The target is a Tnp1/En/Spm transposase from flowering plants (Mesangiospermae), possibly a single domain of it.

Target sequence: MGREVTISKLAFLQSRDKHVLQLEEQHTDMRSRIKHLESLVHKLIGHHESVNKNSKKKCNLLDFSGSGKIVAEGHWSSSDPVELVHFVPLGLNATRVWVDIPRVPNASLWMPTSELHCIEDAIGTTIAWPSDKVVML

Starting nanobody, numbered sequentially along the chain: QVKLEESGGGLVQAGRSLRLSCAASEHFSSFELMGWFRQAPGKERESVAVINIIGSSTSYADSVKGRFTISRDNAKKTLYLQMNSLKPEDTAVYYCAAETYSPDSKTSWGQGTQVTVSS

This is the structural model for those sequences.
Amino acid sequence: MGREVTISKLAFLQSRDKHVLQLEEQHTDMRSRIKHLESLVHKLIGHHESVNKNSKKKCNLLDFSGSGKIVAEGHWSSSDPVELVHFVPLGLNATRVWVDIPRVPNASLWMPTSELHCIEDAIGTTIAWPSDKVVML
Amino acid sequence: QVKLEESGGGLVQAGRSLRLSCAASEHFSSFELMGWFRQAPGKERESVAVINIIGSSTSYADSVKGRFTISRDNAKKTLYLQMNSLKPEDTAVYYCAAETYSPDSKTSWGQGTQVTVSS
């Protein structure tokens, strides 16, 4: 019984075991990625529900160039100058706002980052906006 | 509350290298940004290196570009700062920092680790 394992059969069994290990590693990686995405979705949903419960913080973002155009709808977060927005101090005359709905998706950000260049990029995160261009509802 | 713990600081000769580690209490999917700051005696705390968790894009202060590298290991929940070609000007307390996806989130800070670069 055990003596019937040939070199060819042993090589096949070892190859199968390696393939199983590779699939298990891929499965583990996929599970980790799914949990990561689920965590992000839960945080976005929780934020959205919290924002809906506090309608007094709703605001519109006006184009900072002075056109008067509403470029986004969002929620007021902070006006504390020492608070960080993407690791940059907010500073004076600026408001930290959470972006909910783009109205002009390609409108430029006042304070762009390497990841965030326009309103569309900022959906679901905070940005700094000129306080005089934040209109509370 | 997020807990961040830095390690790897110490005394090192100019021109040498050091690697800092920051262990996080949560999986990195909880964070939008992580980064390293430093504060030298009598100076304000300054940004050194930042990594965006989702896109893995990085940015660096001009004074450290080409010498420092930020990286992470998601499985170990650890952020790294590889510091090469160290200069006396790099002497500071180094802090790990994180920001979460929340309009009410405050920046989380570690306790800091001292790096001293001697000539």
């Amino acid at each position: 019984m055990g003596r019937e394992v040939t070199i060819s059969k042993l090589a096949f069994l070892q190859s199968r075991d390696k393939h199983v290990l590779q699939l298990e590693e891929q499965h583990t990686d996929m599970r980790s990625r799914i949990k990561h995405l689920e965590s992000l979705v839960h945080k976005l949903i929780g934020h959205h529900e919290s924002v809906n419960k506090n309608s007094k913080k709703k605001c519109n973002l006006l184009d900072f160039s002075g056109s008067g155009k509403i470029v986004a709808e969002g929620h007021w977060s902070s006006s504390d100058p020492v608070e960080l927005v993407h690791f940059v101090p907010l500073g004076l005359n600026a408001t930290r706002v959470w972006v909910d709905i783009p109205r002009v998706p390609n409108a430029s950000l006042w304070m762009p980052t390497s990841e965030l260049h326009c309103i569309e990029d900022a959906i679901g995160t905070t940005i700094a906006w000129p306080s005089d261009k934040v209109v509370m509802l | 509350q997020v807990k961040l713990e830095e390690s790897g600081g110490g005394l090192v000769q100019a021109g040498r290298s050091l690697r800092l580690s920051c262990a996080a209490s949560e999986h990195f999917s909880s964070f939008e940004l992580m980064g390293w700051f430093r504060q030298a005696p009598g100076k304000e705390r300054e940004s050194v290196a930042v990594i965006n968790i989702i896109g893995s894009s990085t940015s660096y202060a001009d004074s450290v570009k080409g010498r420092f590298t930020i990286s992470r290991d998601n499985a170990k929940k650890t952020l790294y700062l590889q510091m090469n070609s160290l200069k006396p000007e790099d002497t500071a307390v180094y802090y790990c920092a994180a920001e979460t996806y929340s309009p009410d989130s405050k920046t989380s800070w570690g306790q800091g680790t001292q790096v001293t670069v001697s000539s």

All structures and outcomes here come from computational prediction, and none has been confirmed by experiment.

The first candidate, E32A/Y101L, comes out ahead of the starting nanobody in the prediction. In CDR1, A32 gives up the hydrogen bond that E32 made to target T125. In CDR3, Y101 only brushed target K43, W98 and G124, whereas L101 packs against W98. The pose shifts: binder E99, D104 and S105 gain hydrogen bonds to target H86, R96 and T126, respectively, while binder W109 leaves target L84. Leucine may fit the tryptophan ring better, but neither mutation can be credited alone. The pair becomes the baseline.

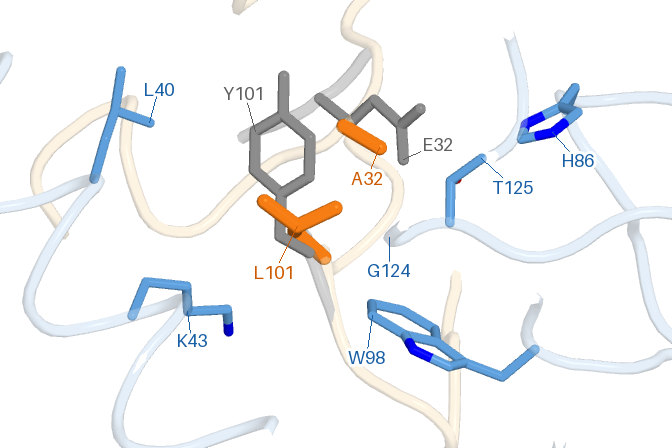
E32A/Y101L near target H86, W98, G124 and T125, with old side chains in gray, new ones in orange and target residues in blue. In every panel, a dashed line is a polar contact in that particular model; the text follows the consensus of the predictions, so the two can differ.

S105P, in CDR3, finishes about level with the baseline. Serine bonded through its backbone to target R96 and also hydrogen-bonded to target T126. Proline loses those bonds but still packs against both residues. Binder D104 trades its backbone bond to R96 for a salt bridge, while approaching the like-charged target E83. Gains and losses may cancel, and S105 stays.

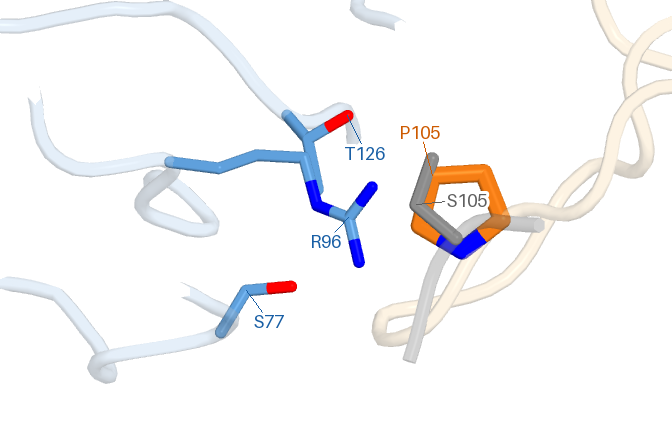
S105P beside target S77, R96 and T126.

With G55R, in CDR2, the prediction puts the candidate ahead. Glycine made no lasting contact, but arginine reaches the backbone of target D121, and binder N52 gains a hydrogen bond to target E115. A long, positive side chain plausibly suits this acidic patch, enough to offset the bonds that binder D104 and S105 lose to target R96 and T126. R55 joins the baseline.

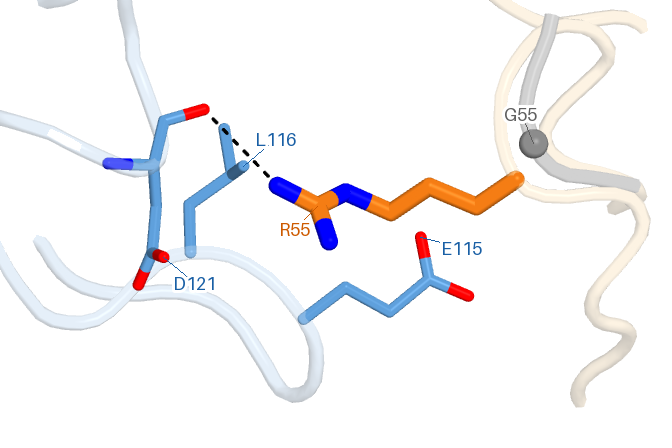
G55R beside target E115, L116 and D121.

S105N comes out behind. Asparagine packs against target R96 and T126 and hydrogen-bonds to T126, while the backbone bond to R96 passes from binder S105 to D104. The added contacts bring no benefit, perhaps because the larger side chain unsettles the loop. Serine is kept.

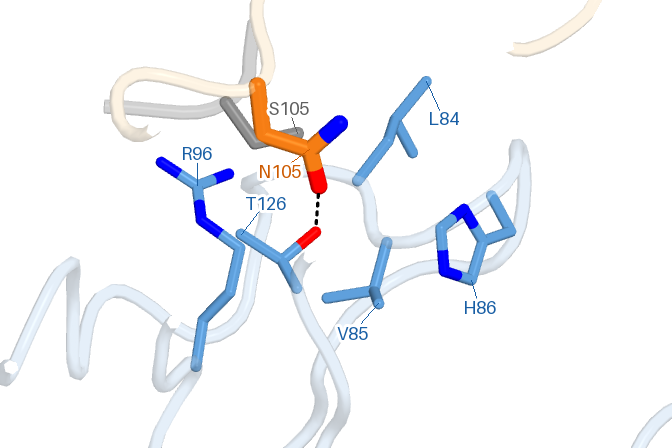
S105N among target L84, V85, H86, R96 and T126.

E99L, in CDR3, falls far behind in the prediction. Glutamate hydrogen-bonded to both the side chain and the backbone of target H86 and packed against H86 and F87. With leucine, no reliable binding pose emerges. Leucine cannot accept hydrogen bonds through its side chain, which suggests that this target loop needs a polar partner. E99 remains.

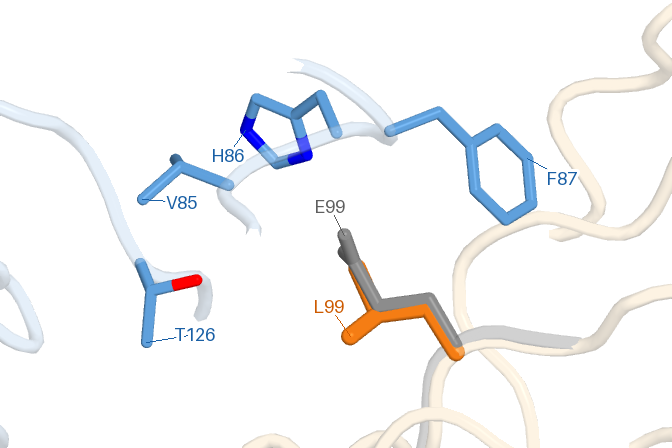
E99L laid onto the earlier design's pose, near target V85, H86, F87 and T126.

The CDR3 mutation S102F lands far behind the baseline. Serine only grazed target W98 and T126, whereas phenylalanine packs against target H47 and W98. The pose shifts, and although binder R55 gains a salt bridge to target D121, other contacts go: binder L101 with target W98, P103 with target S77, and N52 with target E115. The ring seems to win its place at its neighbors' expense, and it is not kept.

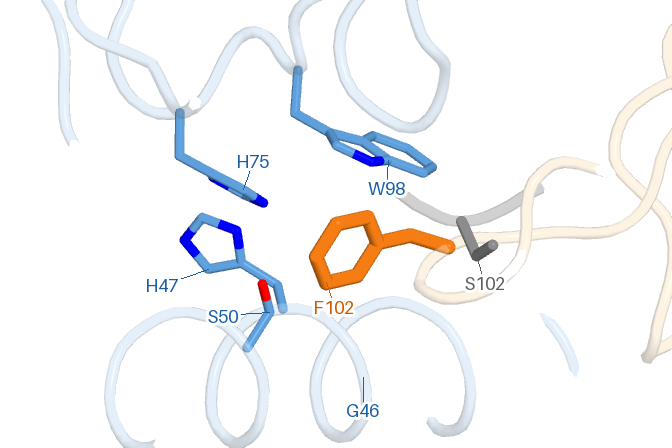
S102F near target H47, S50, H75 and W98.

L33V, in CDR1, moves ahead in the prediction. Valine packs against target H86 and F87, as leucine did. Binder E99 exchanges its bond to the H86 side chain for one to the F87 backbone. Binder R55 swaps its backbone contact with target D121 for a salt bridge, and N52 loses its bond to target E115. The shorter side chain may let the target loop settle differently against E99. V33 enters the baseline.

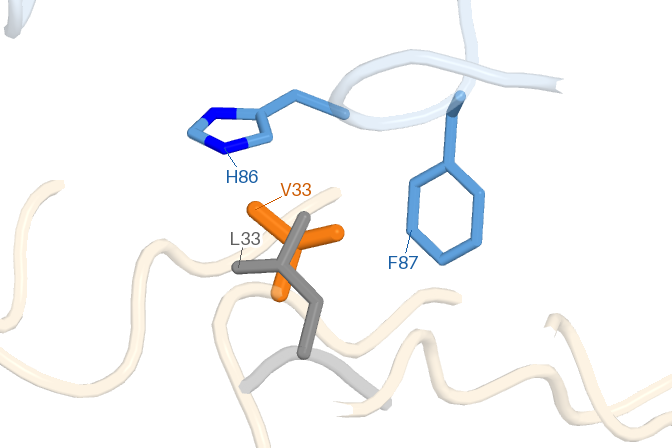
L33V against target H86 and F87.

For S102D, the prediction is far behind the baseline. Aspartate, like serine, makes only glancing contact with target W98 and T126. Binder R55 gains a bond to the backbone of target E115, and E99 packs on target F87, so the contacts do not explain the drop. Taken with S102F, the result suggests a need for a small, neutral residue, and serine stays.

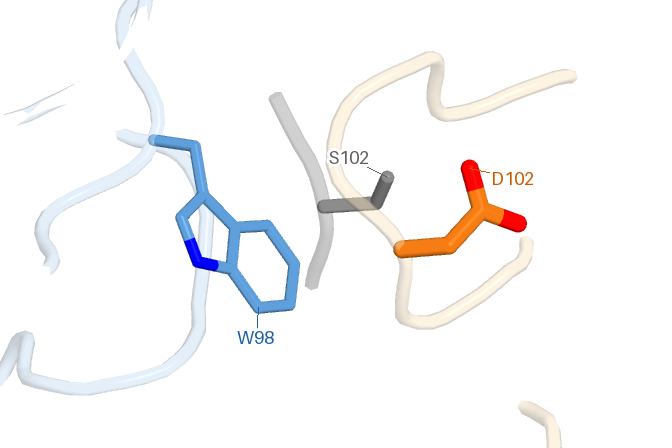
S102D beside target W98.

The double mutation S29H/S105H comes out far behind. In CDR1, position 29 goes from brushing target H36 to brushing both H36 and L40. H105 keeps the backbone bond to target R96, packs against R96 and T126, and adds hydrogen bonds to T126 and the backbone of target L84. These contacts do not account for the loss, and this candidate cannot separate the two mutations. Neither is carried forward.

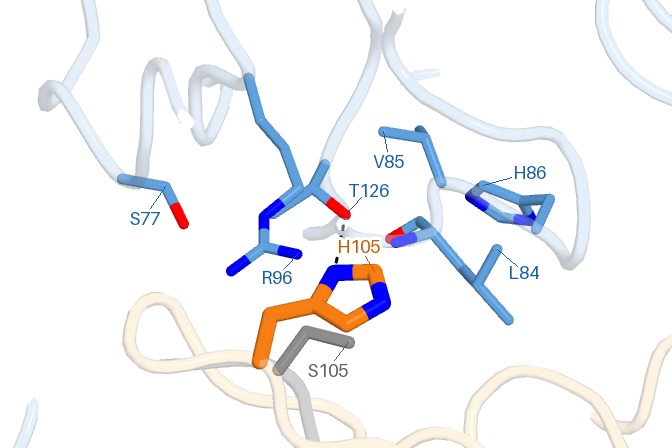
S105H among target S77, L84, V85, H86, R96 and T126.

P103D, in CDR3, ends up far behind in the prediction. Proline packed against target W98 and made a backbone hydrogen bond to target S77, but the aspartate variant has no dependable pose. A flexible, charged residue probably sacrifices both the nonpolar contact and the loop shape that proline imposes. P103 is retained.

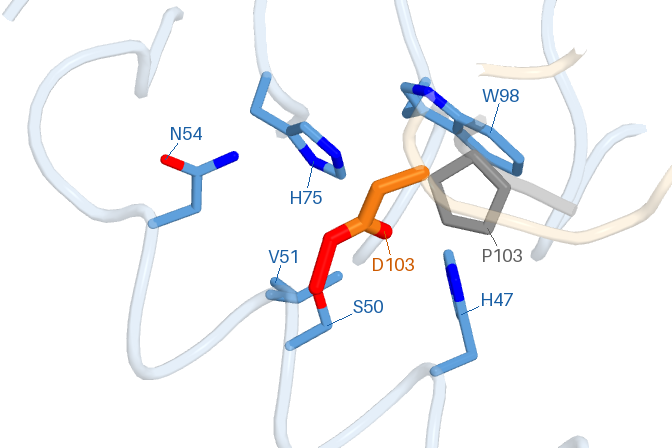
P103D near target H47, S50, H75 and W98.

On its own, S105H trails the baseline by a wide margin. Histidine again packs against target R96 and T126 and bonds to T126 and the L84 backbone, this time without serine's backbone bond to R96. It is therefore enough to produce a large drop without S29H, possibly because its bulk strains the loop. The baseline is unchanged.

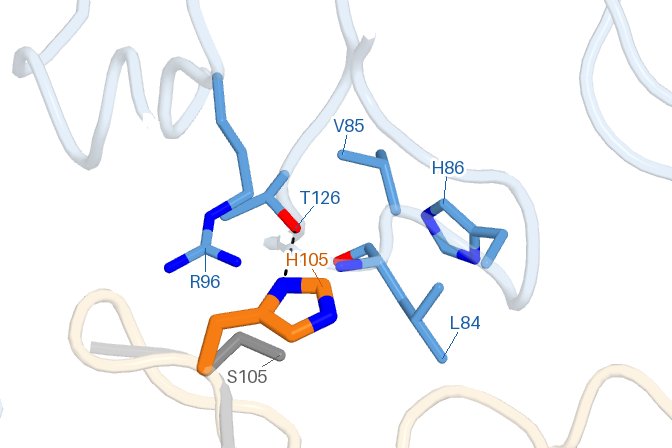
S105H alone, among target L84, V85, H86, R96 and T126.

S105D comes out far behind. Serine held the backbone bond to target R96, and although aspartate might seem a natural partner for an arginine, the prediction finds no trustworthy pose. Only compact, uncharged proline has matched serine here, so both size and charge appear to be restricted. S105 stays.

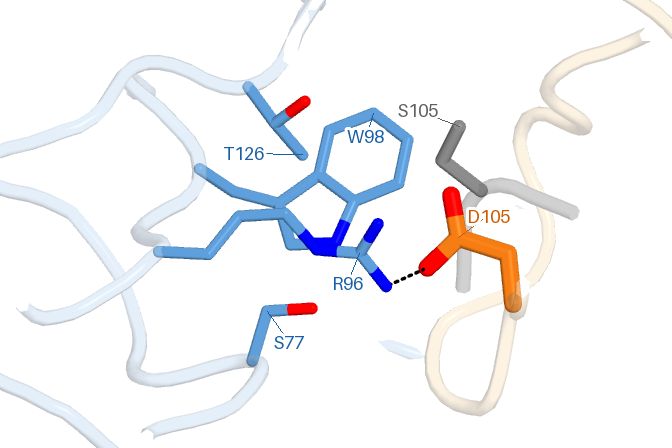
S105D near target S77, R96, W98 and T126.

M34F, in CDR1, leaves the prediction essentially unchanged. Both side chains lie at the very edge of contact with target F87, so the new ring adds no real packing. Elsewhere, binder S57 stops packing against target E115. The baseline keeps methionine.

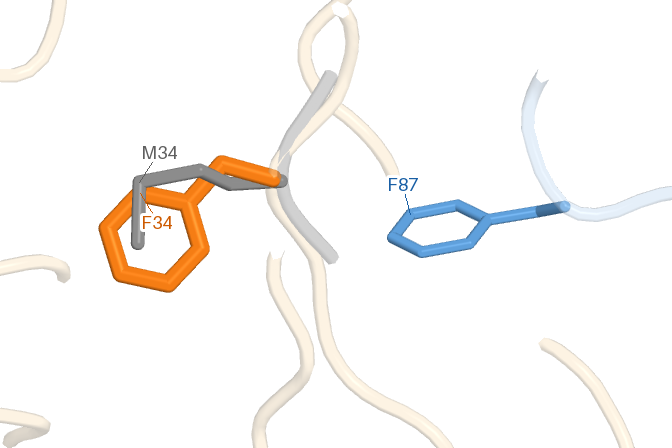
M34F near target F87, with the old binder laid onto the new pose.

The prediction places S57E, in CDR2, behind. Serine hydrogen-bonded to target E115 and packed against it. Glutamate keeps only the packing, and binder R55 loses its own packing on E115. Replacing a hydrogen-bond donor with a like charge is the likely cost, and S57 is kept.

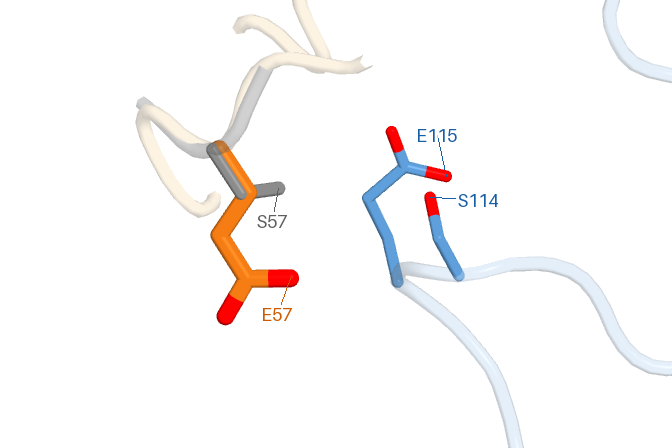
S57E beside target S114 and E115, with the old binder laid onto the new pose.

I54P, in CDR2, comes out ahead. Neither isoleucine nor proline makes steady contact with the target. However, neighboring R55 adds a bond to the backbone of target D121 alongside its salt bridge, and binder E99 packs against target F87. Proline may act indirectly, stiffening the loop that presents the arginine. P54 is carried forward.

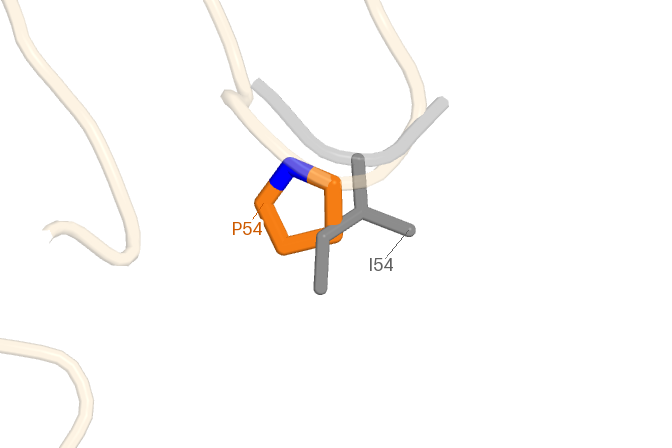
I54P, with no target residue close enough to be drawn.

The best design overall combines E32A/L33V/I54P/G55R/Y101L. It comes out far ahead of the starting nanobody in the prediction, with a confidently modelled interface.

Final sequence: QVKLEESGGGLVQAGRSLRLSCAASEHFSSFAVMGWFRQAPGKERESVAVINIPRSSTSYADSVKGRFTISRDNAKKTLYLQMNSLKPEDTAVYYCAAETLSPDSKTSWGQGTQVTVSS

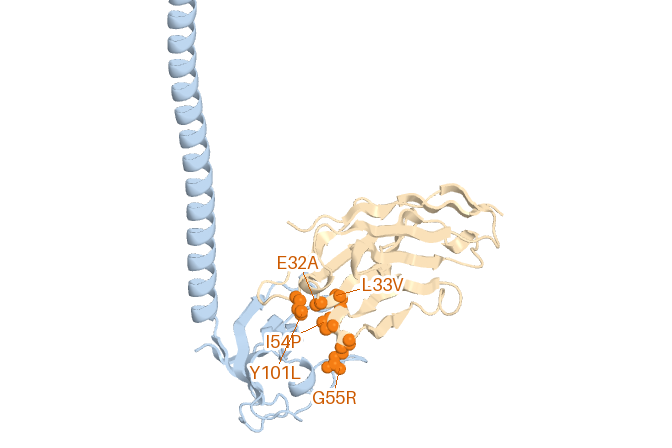
The final complex, with the target in pale blue, the binder in pale orange and the side chains that differ from the start as orange spheres.

The predictions favor a binder that covers three parts of this target. At the target's L84–F87 loop, binder V33, F37, V50 and A97 give F87 a nonpolar surround, T107 rests on L84, and E99 hydrogen-bonds to the backbone of H86 and F87. Along the target strands, nonpolar L101 and P103 pack against W98, while the backbones of P103 and S105 bond to S77 and R96. At the acidic patch of target E115 and D121, the preferred partners are a positive R55, supported by proline at 54, and neutral polar N52 and S57.

The predictions disfavor leucine in place of binder E99, a negative charge at 57, 102, 103 or 105, and larger side chains at 102 or 105. At those last two positions they favor keeping a small serine, even when a bigger residue would touch more of the target.